Nanobody substitutions against a Victivallis DUF493 family protein

Target, a DUF493 family protein from Victivallis: MAKQIDPQKQELRFPVDWEFRVIVETAKAEAARPALAAVLEKYEQPPLLHNGLNSSSGRYQTFKAPATLISREMMEALAADLAAVEGVKFVL

Starting nanobody, numbered sequentially along the chain: QVQLVESGGGLVQTGDSLRLSCAASGRTSSNYAMGWFRQAPGKERELVAAIRWSDGDTYYADFAKGRFTISRDNAKNMLYLRMSSLKPEDTAVYYCAATTLYRRSGRGGAHIYWGQGTQVTVSS

The predicted pose of the binder on its target:
Amino acid sequence: MAKQIDPQKQELRFPVDWEFRVIVETAKAEAARPALAAVLEKYEQPPLLHNGLNSSSGRYQTFKAPATLISREMMEALAADLAAVEGVKFVL
Amino acid sequence: QVQLVESGGGLVQTGDSLRLSCAASGRTSSNYAMGWFRQAPGKERELVAAIRWSDGDTYYADFAKGRFTISRDNAKNMLYLRMSSLKPEDTAVYYCAATTLYRRSGRGGAHIYWGQGTQVTVSS
Repeated sequence: MAKQIDPQKQELRFPVDWEFRVIVETAKAEAARPALAAVLEKYEQPPLLHNGLNSSSGRYQTFKAPATLISREMMEALAADLAAVEGVKFVL
Repeated sequence: QVQLVESGGGLVQTGDSLRLSCAASGRTSSNYAMGWFRQAPGKERELVAAIRWSDGDTYYADFAKGRFTISRDNAKNMLYLRMSSLKPEDTAVYYCAATTLYRRSGRGGAHIYWGQGTQVTVSS
């Protein structure tokens, strides 16, 4: 994999294909999935989430949210909107 | 700004243990999460473990269950990943990552930071 992080500032170089990991409480995951897809659609990304690995405790489900990010401003706004969905515990 | 520096990688044998460290510097007072990702050549980056900073809640991928432990030291701004019972399949570059969340006048935002990565190689 090519390095996509600016070593001096530890920042991504844009544009970049990115795949957010969105970790959601299992009890909230069914409702969260369409809400997360709507966030992707707001940023003109395919509203397609892929299932990630389940947590070892069963308390969380992981979704993969791919996006083509054209700027840090877009990345930050999209990540914040994903994190605001009810039941989301982590966005990485 | 947050800066992340990983350390602790290396060449080990199957069955060994290894502790990775990630030193975080800069602003750390916000609501955020930290985690470890890994990527082997030709494979997708995969989440290994994550911890929410505010309450210490943790998440582990299935392959990490019972073998890996994520932990933090708030006073030192350190994130750790203790890996035990290492297998050749665990060979990868391990990256530390952090997400900080903030809100400004009528708009939310987040900063996402990545370290440079540290190589872990597990020989048979």

All structures here were computer models, and the effects on binding were predicted from them rather than measured.

1. The first step made Ala33→Asn + Gly108→Leu in the binder. Ala33, in CDR1, had only grazed target Phe90 and Leu92, and Gly108, in CDR3, had just reached target Ala80. Predicted binding was stronger, and both substitutions were kept. In a shifted pose, Asn33 rested against target Phe90 and Leu108 against the target's helical Ala83 and Ala84. The larger side chains probably filled spare room, though either could have supplied the gain.

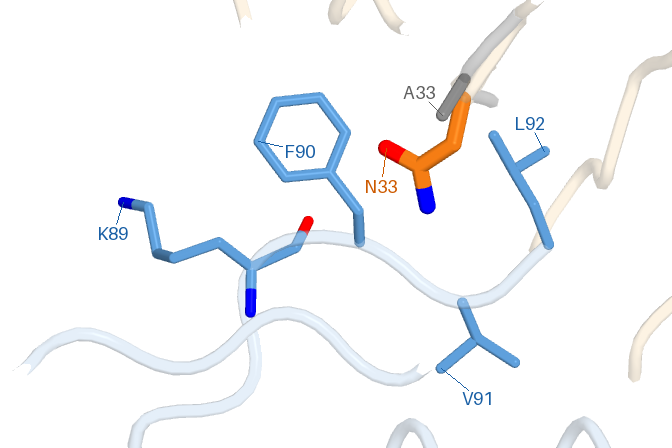
Ala33→Asn beside target Phe90, Val91 and Leu92, with the old side chain in gray, the new one in orange and target residues in blue. Each close-up shows one of several predicted models, with close polar atoms joined by dashes; the text goes by what most predictions agree on, which may be fewer bonds.

2. Next came Tyr102→Arg + Gly109→Val, both in CDR3. Tyr102 had no lasting target contact at this stage, and Gly109 brushed target Ala80. The pair strengthened predicted binding and was carried forward. Val109 lay against target Glu76, while Arg102 found no steady partner. The pose moved, bringing binder Tyr32 onto target Ala83 and Phe90 and taking Leu108 off target Ala83 and Ala84. Valine's added surface or the new seating may have helped.

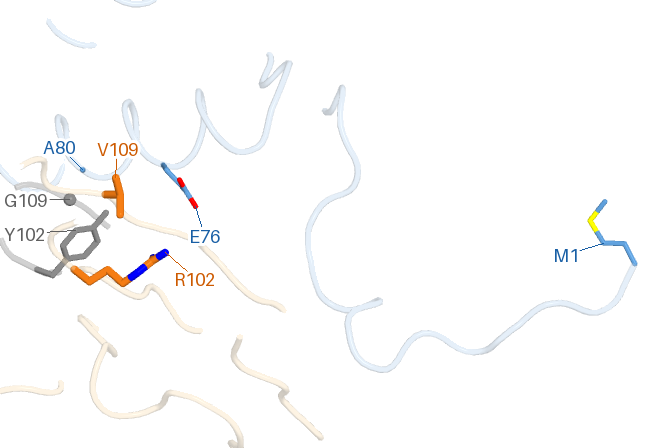
Gly109→Val + Tyr102→Arg, with target Met1, Glu76 and Ala80.

3. Thr99→Ala + Arg107→Tyr also changed CDR3. Thr99 had hydrogen-bonded to the backbone of target Val91, whereas Arg107 had no regular partner. Predicted binding was much weaker, and the pair was dropped. The variant could not be placed reliably on the target. Alanine lacks threonine's hydroxyl, so losing the bond to that strand is a plausible cause, although the tyrosine may have contributed.

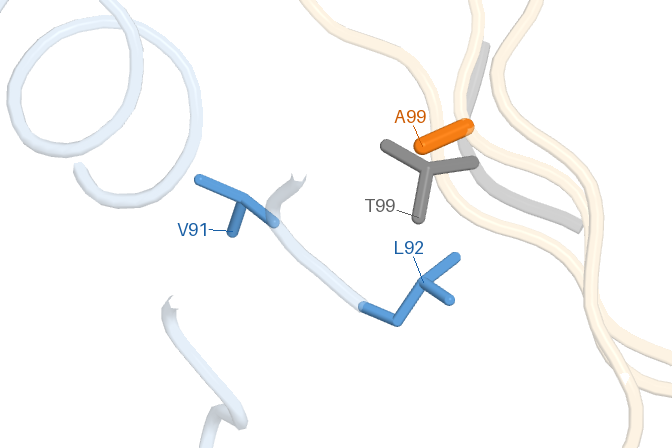
Thr99→Ala near target Val91 and Leu92.

4. This step combined Asn31→Ile + Thr100→Ile + His111→Ala. Of these binder residues, only His111 in CDR3 had consistently touched the target, at Arg72 and Met75. With stronger predicted binding, this became the best design so far. Ala111 sat against target Glu76, and binder Tyr32 gained contact with target Lys89. Alanine may have fitted more easily beside the helix, or the isoleucines, which made no steady target contact, may have acted through loop shape.

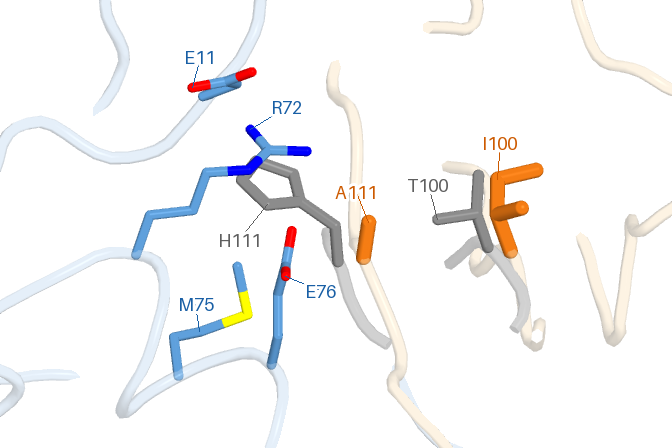
His111→Ala + Thr100→Ile, with target Glu11, Arg72, Met75 and Glu76.

5. In CDR2, the substitutions were Asp57→Trp + Thr58→Gly. Asp57 had formed a salt bridge with target Arg59 and a hydrogen bond with target Tyr60, while Thr58 skimmed those residues and target Phe90. The result was far weaker predicted binding, so neither was kept. No dependable pose emerged. Tryptophan may have been too bulky here, and glycine could have loosened the binder's backbone.

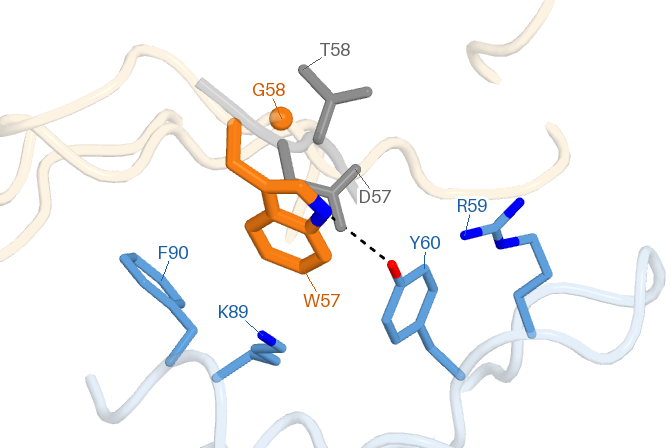
Asp57→Trp + Thr58→Gly near target Arg59, Tyr60, Lys89 and Phe90.

6. Asn33→Ala + Leu108→Pro + Val109→Gly revisited earlier binder positions. By now Asn33 contacted target Phe90 and Leu92 and hydrogen-bonded to the Val91 backbone. Leu108 lay on target Ala80, and Val109 on target Glu76. Binding was predicted to be much weaker, and the variant was set aside. All three replacements made only glancing contact, which suggests that the smaller residues left both the strand and the helix poorly covered.

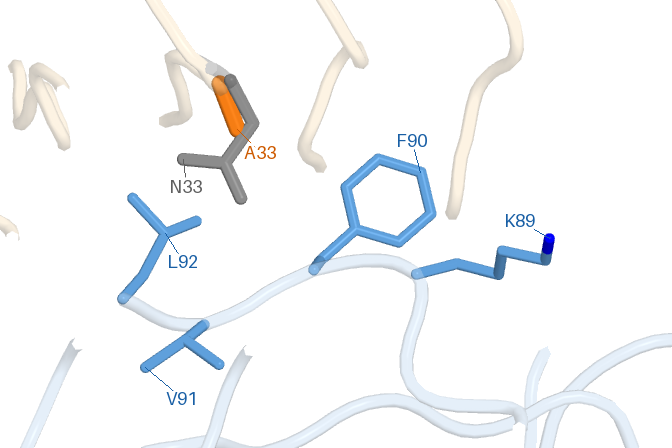
Asn33→Ala beside target Phe90, Val91 and Leu92.

7. The binder then received Gly35→Glu + Arg52→Lys + Tyr59→His. Gly35 had just reached target Leu92, and Arg52 had leaned on target Lys89 and Phe90. Tyr59, in CDR2, had nestled among target Ile23, Ser55, Tyr60 and Phe90, hydrogen-bonding to Thr62 and the Leu53 backbone. Predicted binding weakened sharply, and the set was discarded. The complex was too uncertain to read, but histidine probably could not match tyrosine's reach, and glutamate may have put a charge against nonpolar surface.

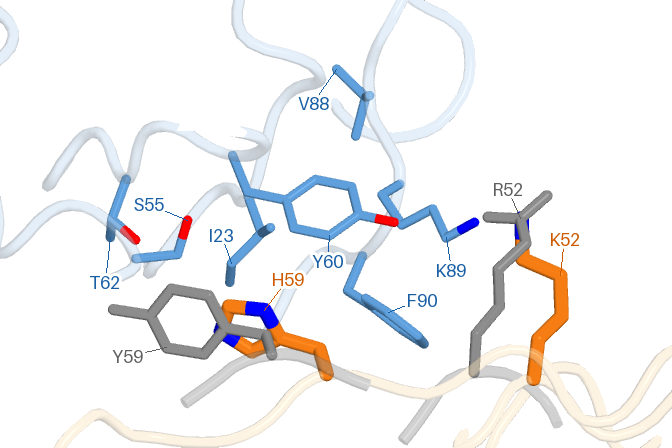
Tyr59→His + Arg52→Lys, with target Ile23, Tyr60, Thr62, Lys89 and Phe90.

8. Thr58→Glu + Tyr59→Asp put two acids into CDR2. Thr58 had only light contacts, while Tyr59 occupied the site around target Ile23 and Phe90. This pair gave much weaker predicted binding and was not retained. The binder adopted a different pose, with Asp59 salt-bridged to target Arg59 and Lys89 but close to the like charge of target Glu25. Glu58 had no steady partner. The new charge pairs apparently could not replace the aromatic ring's fit.

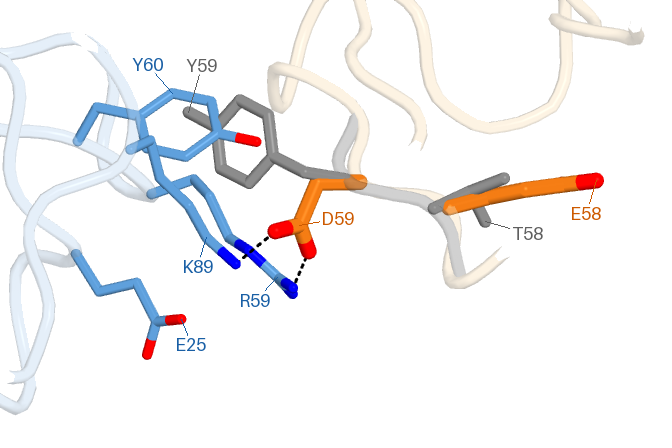
Tyr59→Asp + Thr58→Glu, with the old binder laid onto the new pose beside target Glu25, Arg59, Tyr60 and Lys89.

9. Gly35→Trp + Leu108→Tyr + Tyr113→Gln spanned CDR1 and CDR3. Gly35 had grazed target Leu92, Leu108 had contacted target Ala80, and Tyr113 had lain against target Glu11. Predicted binding fell far below that of the best design so far, which stayed in place. There was no trustworthy pose to inspect. Crowding by the new rings and loss of the Tyr113 contact are both possible explanations.

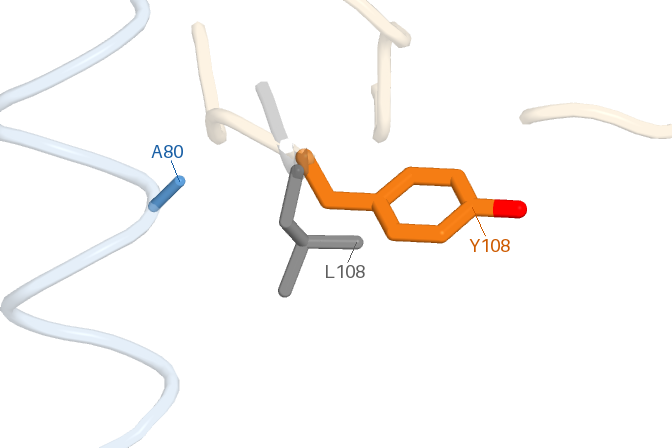
Leu108→Tyr near target Ala80, with the variant laid onto the earlier design's pose.

10. Ala110→His + Tyr113→Gln followed in CDR3. Ala110 had sat against target Ala79 and Ala80, with a backbone-to-backbone hydrogen bond to target Glu76, and Tyr113 had touched target Glu11. Much weaker predicted binding ruled the pair out, and its placement was uncertain. Histidine may not fit where the loop runs so close to the helix. However, Tyr113→Gln was shared with step 9 and could also have been responsible.

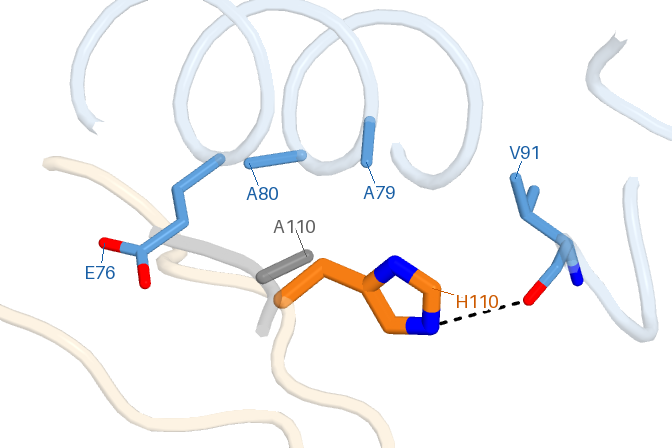
Ala110→His, with target Glu76, Ala79, Ala80 and Val91.

11. Arg52→Ala + Arg104→Tyr removed two positive charges from the binder. Arg52 had contacted target Phe90 and the similarly charged Lys89. Arg104 had formed a salt bridge with target Glu76 while lying near target Arg72. Predicted binding was essentially unchanged, so the arginines stayed. Ala52 still touched target Phe90, Tyr104 had no lasting contact, and binder Asp55 gained a salt bridge with target Lys89. That bridge and reduced repulsion may have offset the losses.

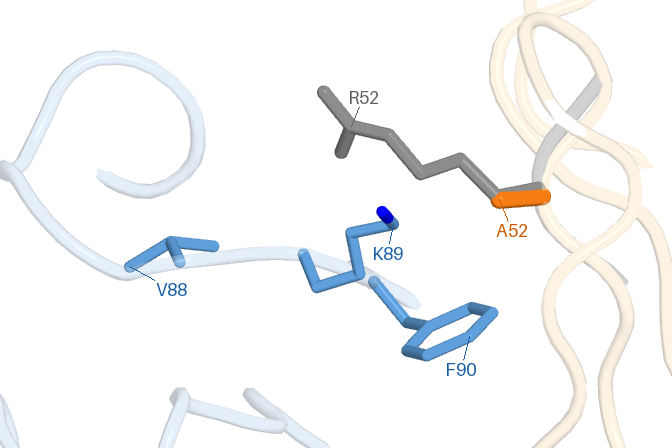
Arg52→Ala beside target Val88, Lys89 and Phe90.

12. Gly35→Trp + Arg52→Asp + Thr99→Val changed all three CDRs along one target strand. Gly35 had brushed its Leu92, Arg52 had met its Lys89 and Phe90, and Thr99 had bonded to its Val91 backbone. The variant was predicted to bind far more weakly and was dropped. Trp35 contacted target Arg21, Ile23 and Phe90 through Leu92, Asp52 formed a salt bridge with target Lys89, and Val99 touched target Leu92. Yet the pose shifted, and binder positions 33 and 99 both lost their hydrogen bonds to target Val91, which may have outweighed the added contacts.

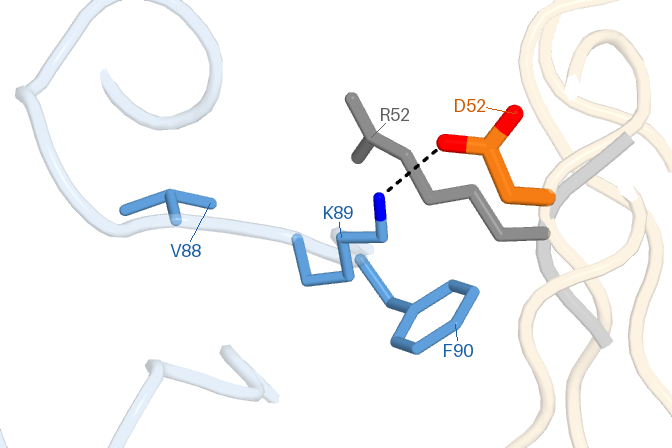
Arg52→Asp beside target Val88, Lys89 and Phe90.

13. The next binder pair was Asp57→Glu + Val109→Thr. Asp57 had paired with target Arg59 and Tyr60, and Val109 had rested on target Glu76. Predicted binding came out much weaker, and neither was adopted. Glu57 kept the hydrogen bond to target Tyr60 but moved its salt bridge to target Lys89, while Thr109 still met target Glu76. Binder Tyr60 lost its backbone bond to target Ser56, which binder Asp62 engaged instead. These modest changes do not readily explain so large a drop.

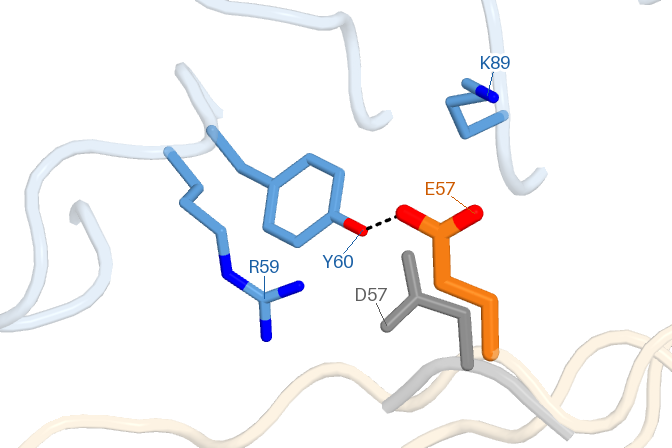
Asp57→Glu, with target Arg59, Tyr60 and Lys89.

14. Tyr59→Asp + Leu101→Phe altered CDR2 and CDR3. Tyr59 had filled the site bounded by target Ile23, Ser55, Tyr60 and Phe90, and Leu101 had touched target Ala80. Predicted binding was far weaker, leaving the best design so far unchanged. No reliable arrangement was found. A short, charged aspartate probably suited the tyrosine's partly nonpolar site poorly, though the phenylalanine's effect was not isolated.

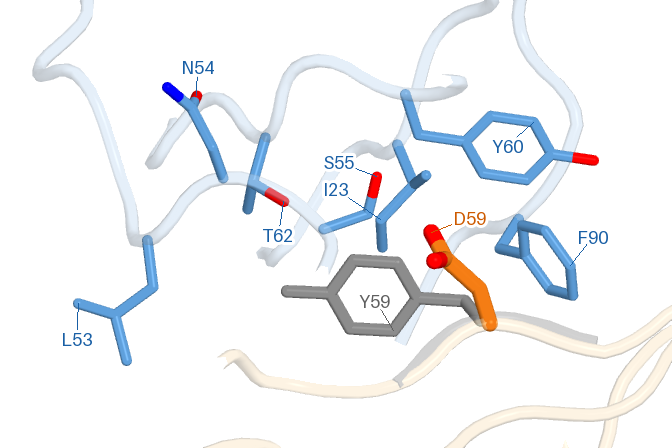
Tyr59→Asp near target Ile23, Leu53, Tyr60, Thr62 and Phe90, with the variant laid onto the earlier design's pose.

15. Tyr59→Asp + Arg104→Lys replaced the binder tyrosine bonded to target Leu53 and Thr62, along with the arginine paired with target Glu76. The substitutions greatly weakened predicted binding and were rejected. The pose was again unresolved. Lysine preserves the positive charge, and Tyr59→Asp had now fared badly with three different partners, so losing the tyrosine was the likelier cause.

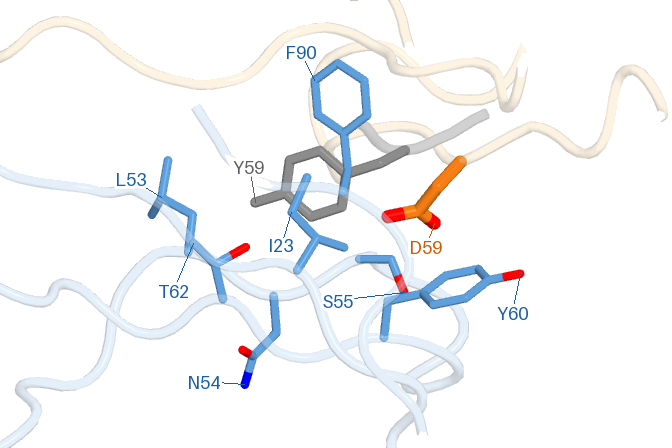
Tyr59→Asp among target Ile23, Leu53, Ser55, Tyr60, Thr62 and Phe90.

16. Asn33→Pro + Asp57→Gly came next in the binder. Asn33 had engaged the target strand from Phe90 to Leu92, and Asp57 had bonded to target Arg59 and Tyr60. The prediction was for much weaker binding, and the pair went no further. In a different pose, Pro33 made no steady contact and Gly57 only skimmed target Phe90. Proline cannot supply asparagine's side-chain hydrogen bond, and either substitution could have reshaped its loop.

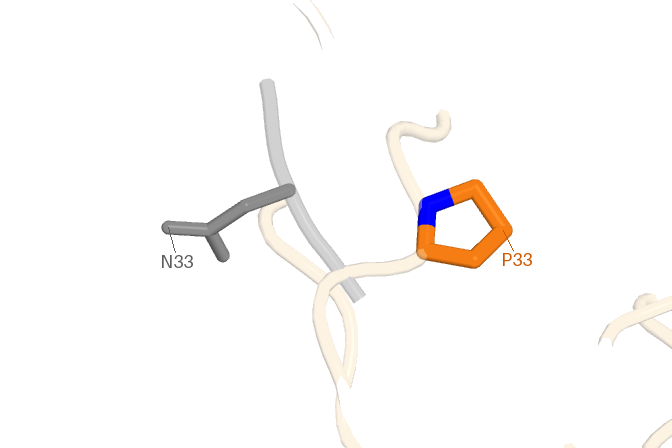
Asn33→Pro, with the old binder laid onto the new pose and no target residue near enough to draw.

17. Asp57→Ser + Leu101→Ile changed the CDR2 aspartate that met target Arg59 and Tyr60 and the CDR3 leucine that lay on target Ala80. Predicted binding grew stronger, making this the best design so far. Ser57 only lightly touched target Tyr60 and Phe90, and Ile101 just reached target Ala83. These sparser contacts do not explain the gain, but they suggest that the salt bridge to target Arg59 was dispensable.

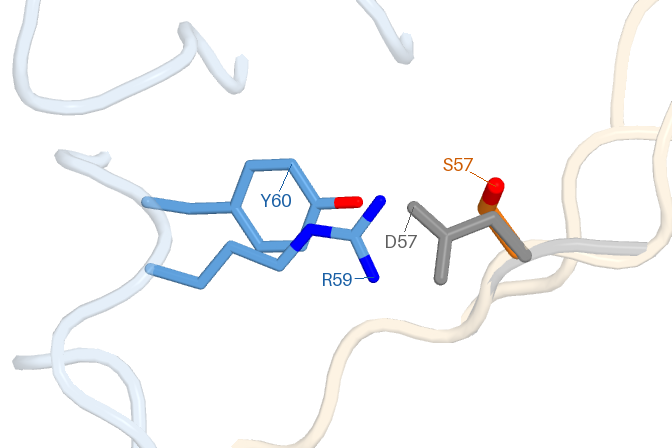
Asp57→Ser beside target Arg59 and Tyr60.

18. Tyr32→Phe + Asn33→Gln changed neighbors in CDR1. Tyr32 had lain against target Lys89 and Phe90, while Asn33 contacted target Phe90 and Leu92 and bonded to the Val91 backbone. Predicted binding was much weaker, so both were discarded. Gln33 kept the hydrogen bond and the Phe90 contact but lost Leu92, and Phe32 merely grazed target Lys89. A missing hydroxyl, a longer amide side chain or both may have spoiled the fit along the strand.

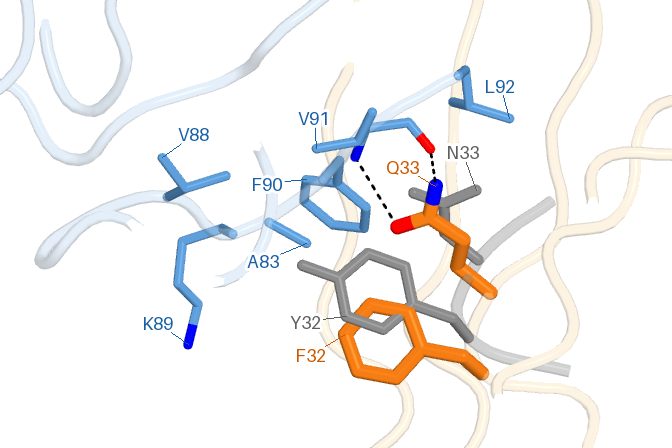
Asn33→Gln + Tyr32→Phe, with target Lys89, Phe90, Val91 and Leu92.

The best design overall came from step 17, and its predicted binding was far stronger than the starting nanobody's, with a confidently modelled interface. It carried Asn31→Ile + Ala33→Asn + Asp57→Ser + Thr100→Ile + Leu101→Ile + Tyr102→Arg + Gly108→Leu + Gly109→Val + His111→Ala.

Final sequence: QVQLVESGGGLVQTGDSLRLSCAASGRTSSIYNMGWFRQAPGKERELVAAIRWSDGSTYYADFAKGRFTISRDNAKNMLYLRMSSLKPEDTAVYYCAATIIRRRSGRLVAAIYWGQGTQVTVSS

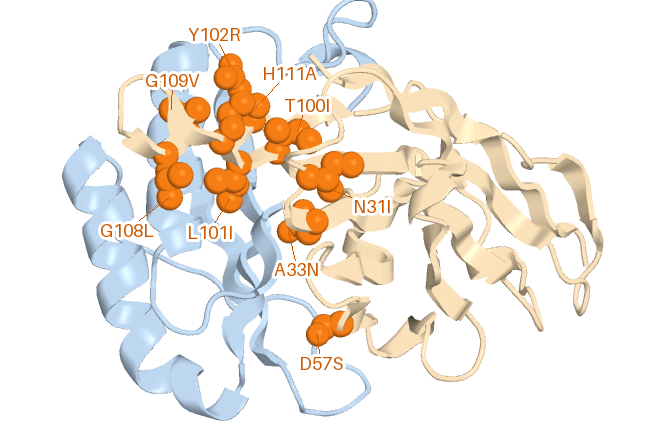
The whole final complex, with the target in pale blue, the binder in pale orange and side chains that differ from the start as orange spheres.

The predictions favored a binder that covered the target's Lys89 to Leu92 strand and hydrogen-bonded to its backbone. In the binder, that meant tyrosine at 32, the short amide of asparagine at 33 and threonine's hydroxyl at 99. They also favored keeping binder Tyr59, which combined aromatic contact around target Ile23 and Phe90 with hydrogen bonds to target Leu53 and Thr62. Because substitutions always came in groups, these preferences are inferences.

Against the target helix around Glu76 to Ala80, the favored CDR3 had moderate nonpolar side chains at 108 and 109 and small alanines at 110 and 111. Binder Tyr113 lay against target Glu11, and both variants that replaced it were predicted to bind much more weakly. Binder Phe37, Leu47, Ile112 and Trp114 supplied further nonpolar contact but were never varied.

Individual salt bridges seemed to matter less: binder position 57 accepted a small, neutral serine, and Arg52 and Arg104 could be replaced together with little predicted effect. The predictions argued against variants with bulk or charge in place of binder Gly35, longer side chains at 57 or 110, or any of the tested replacements for Asn33, Tyr59 or Thr99, even when new contacts appeared in exchange.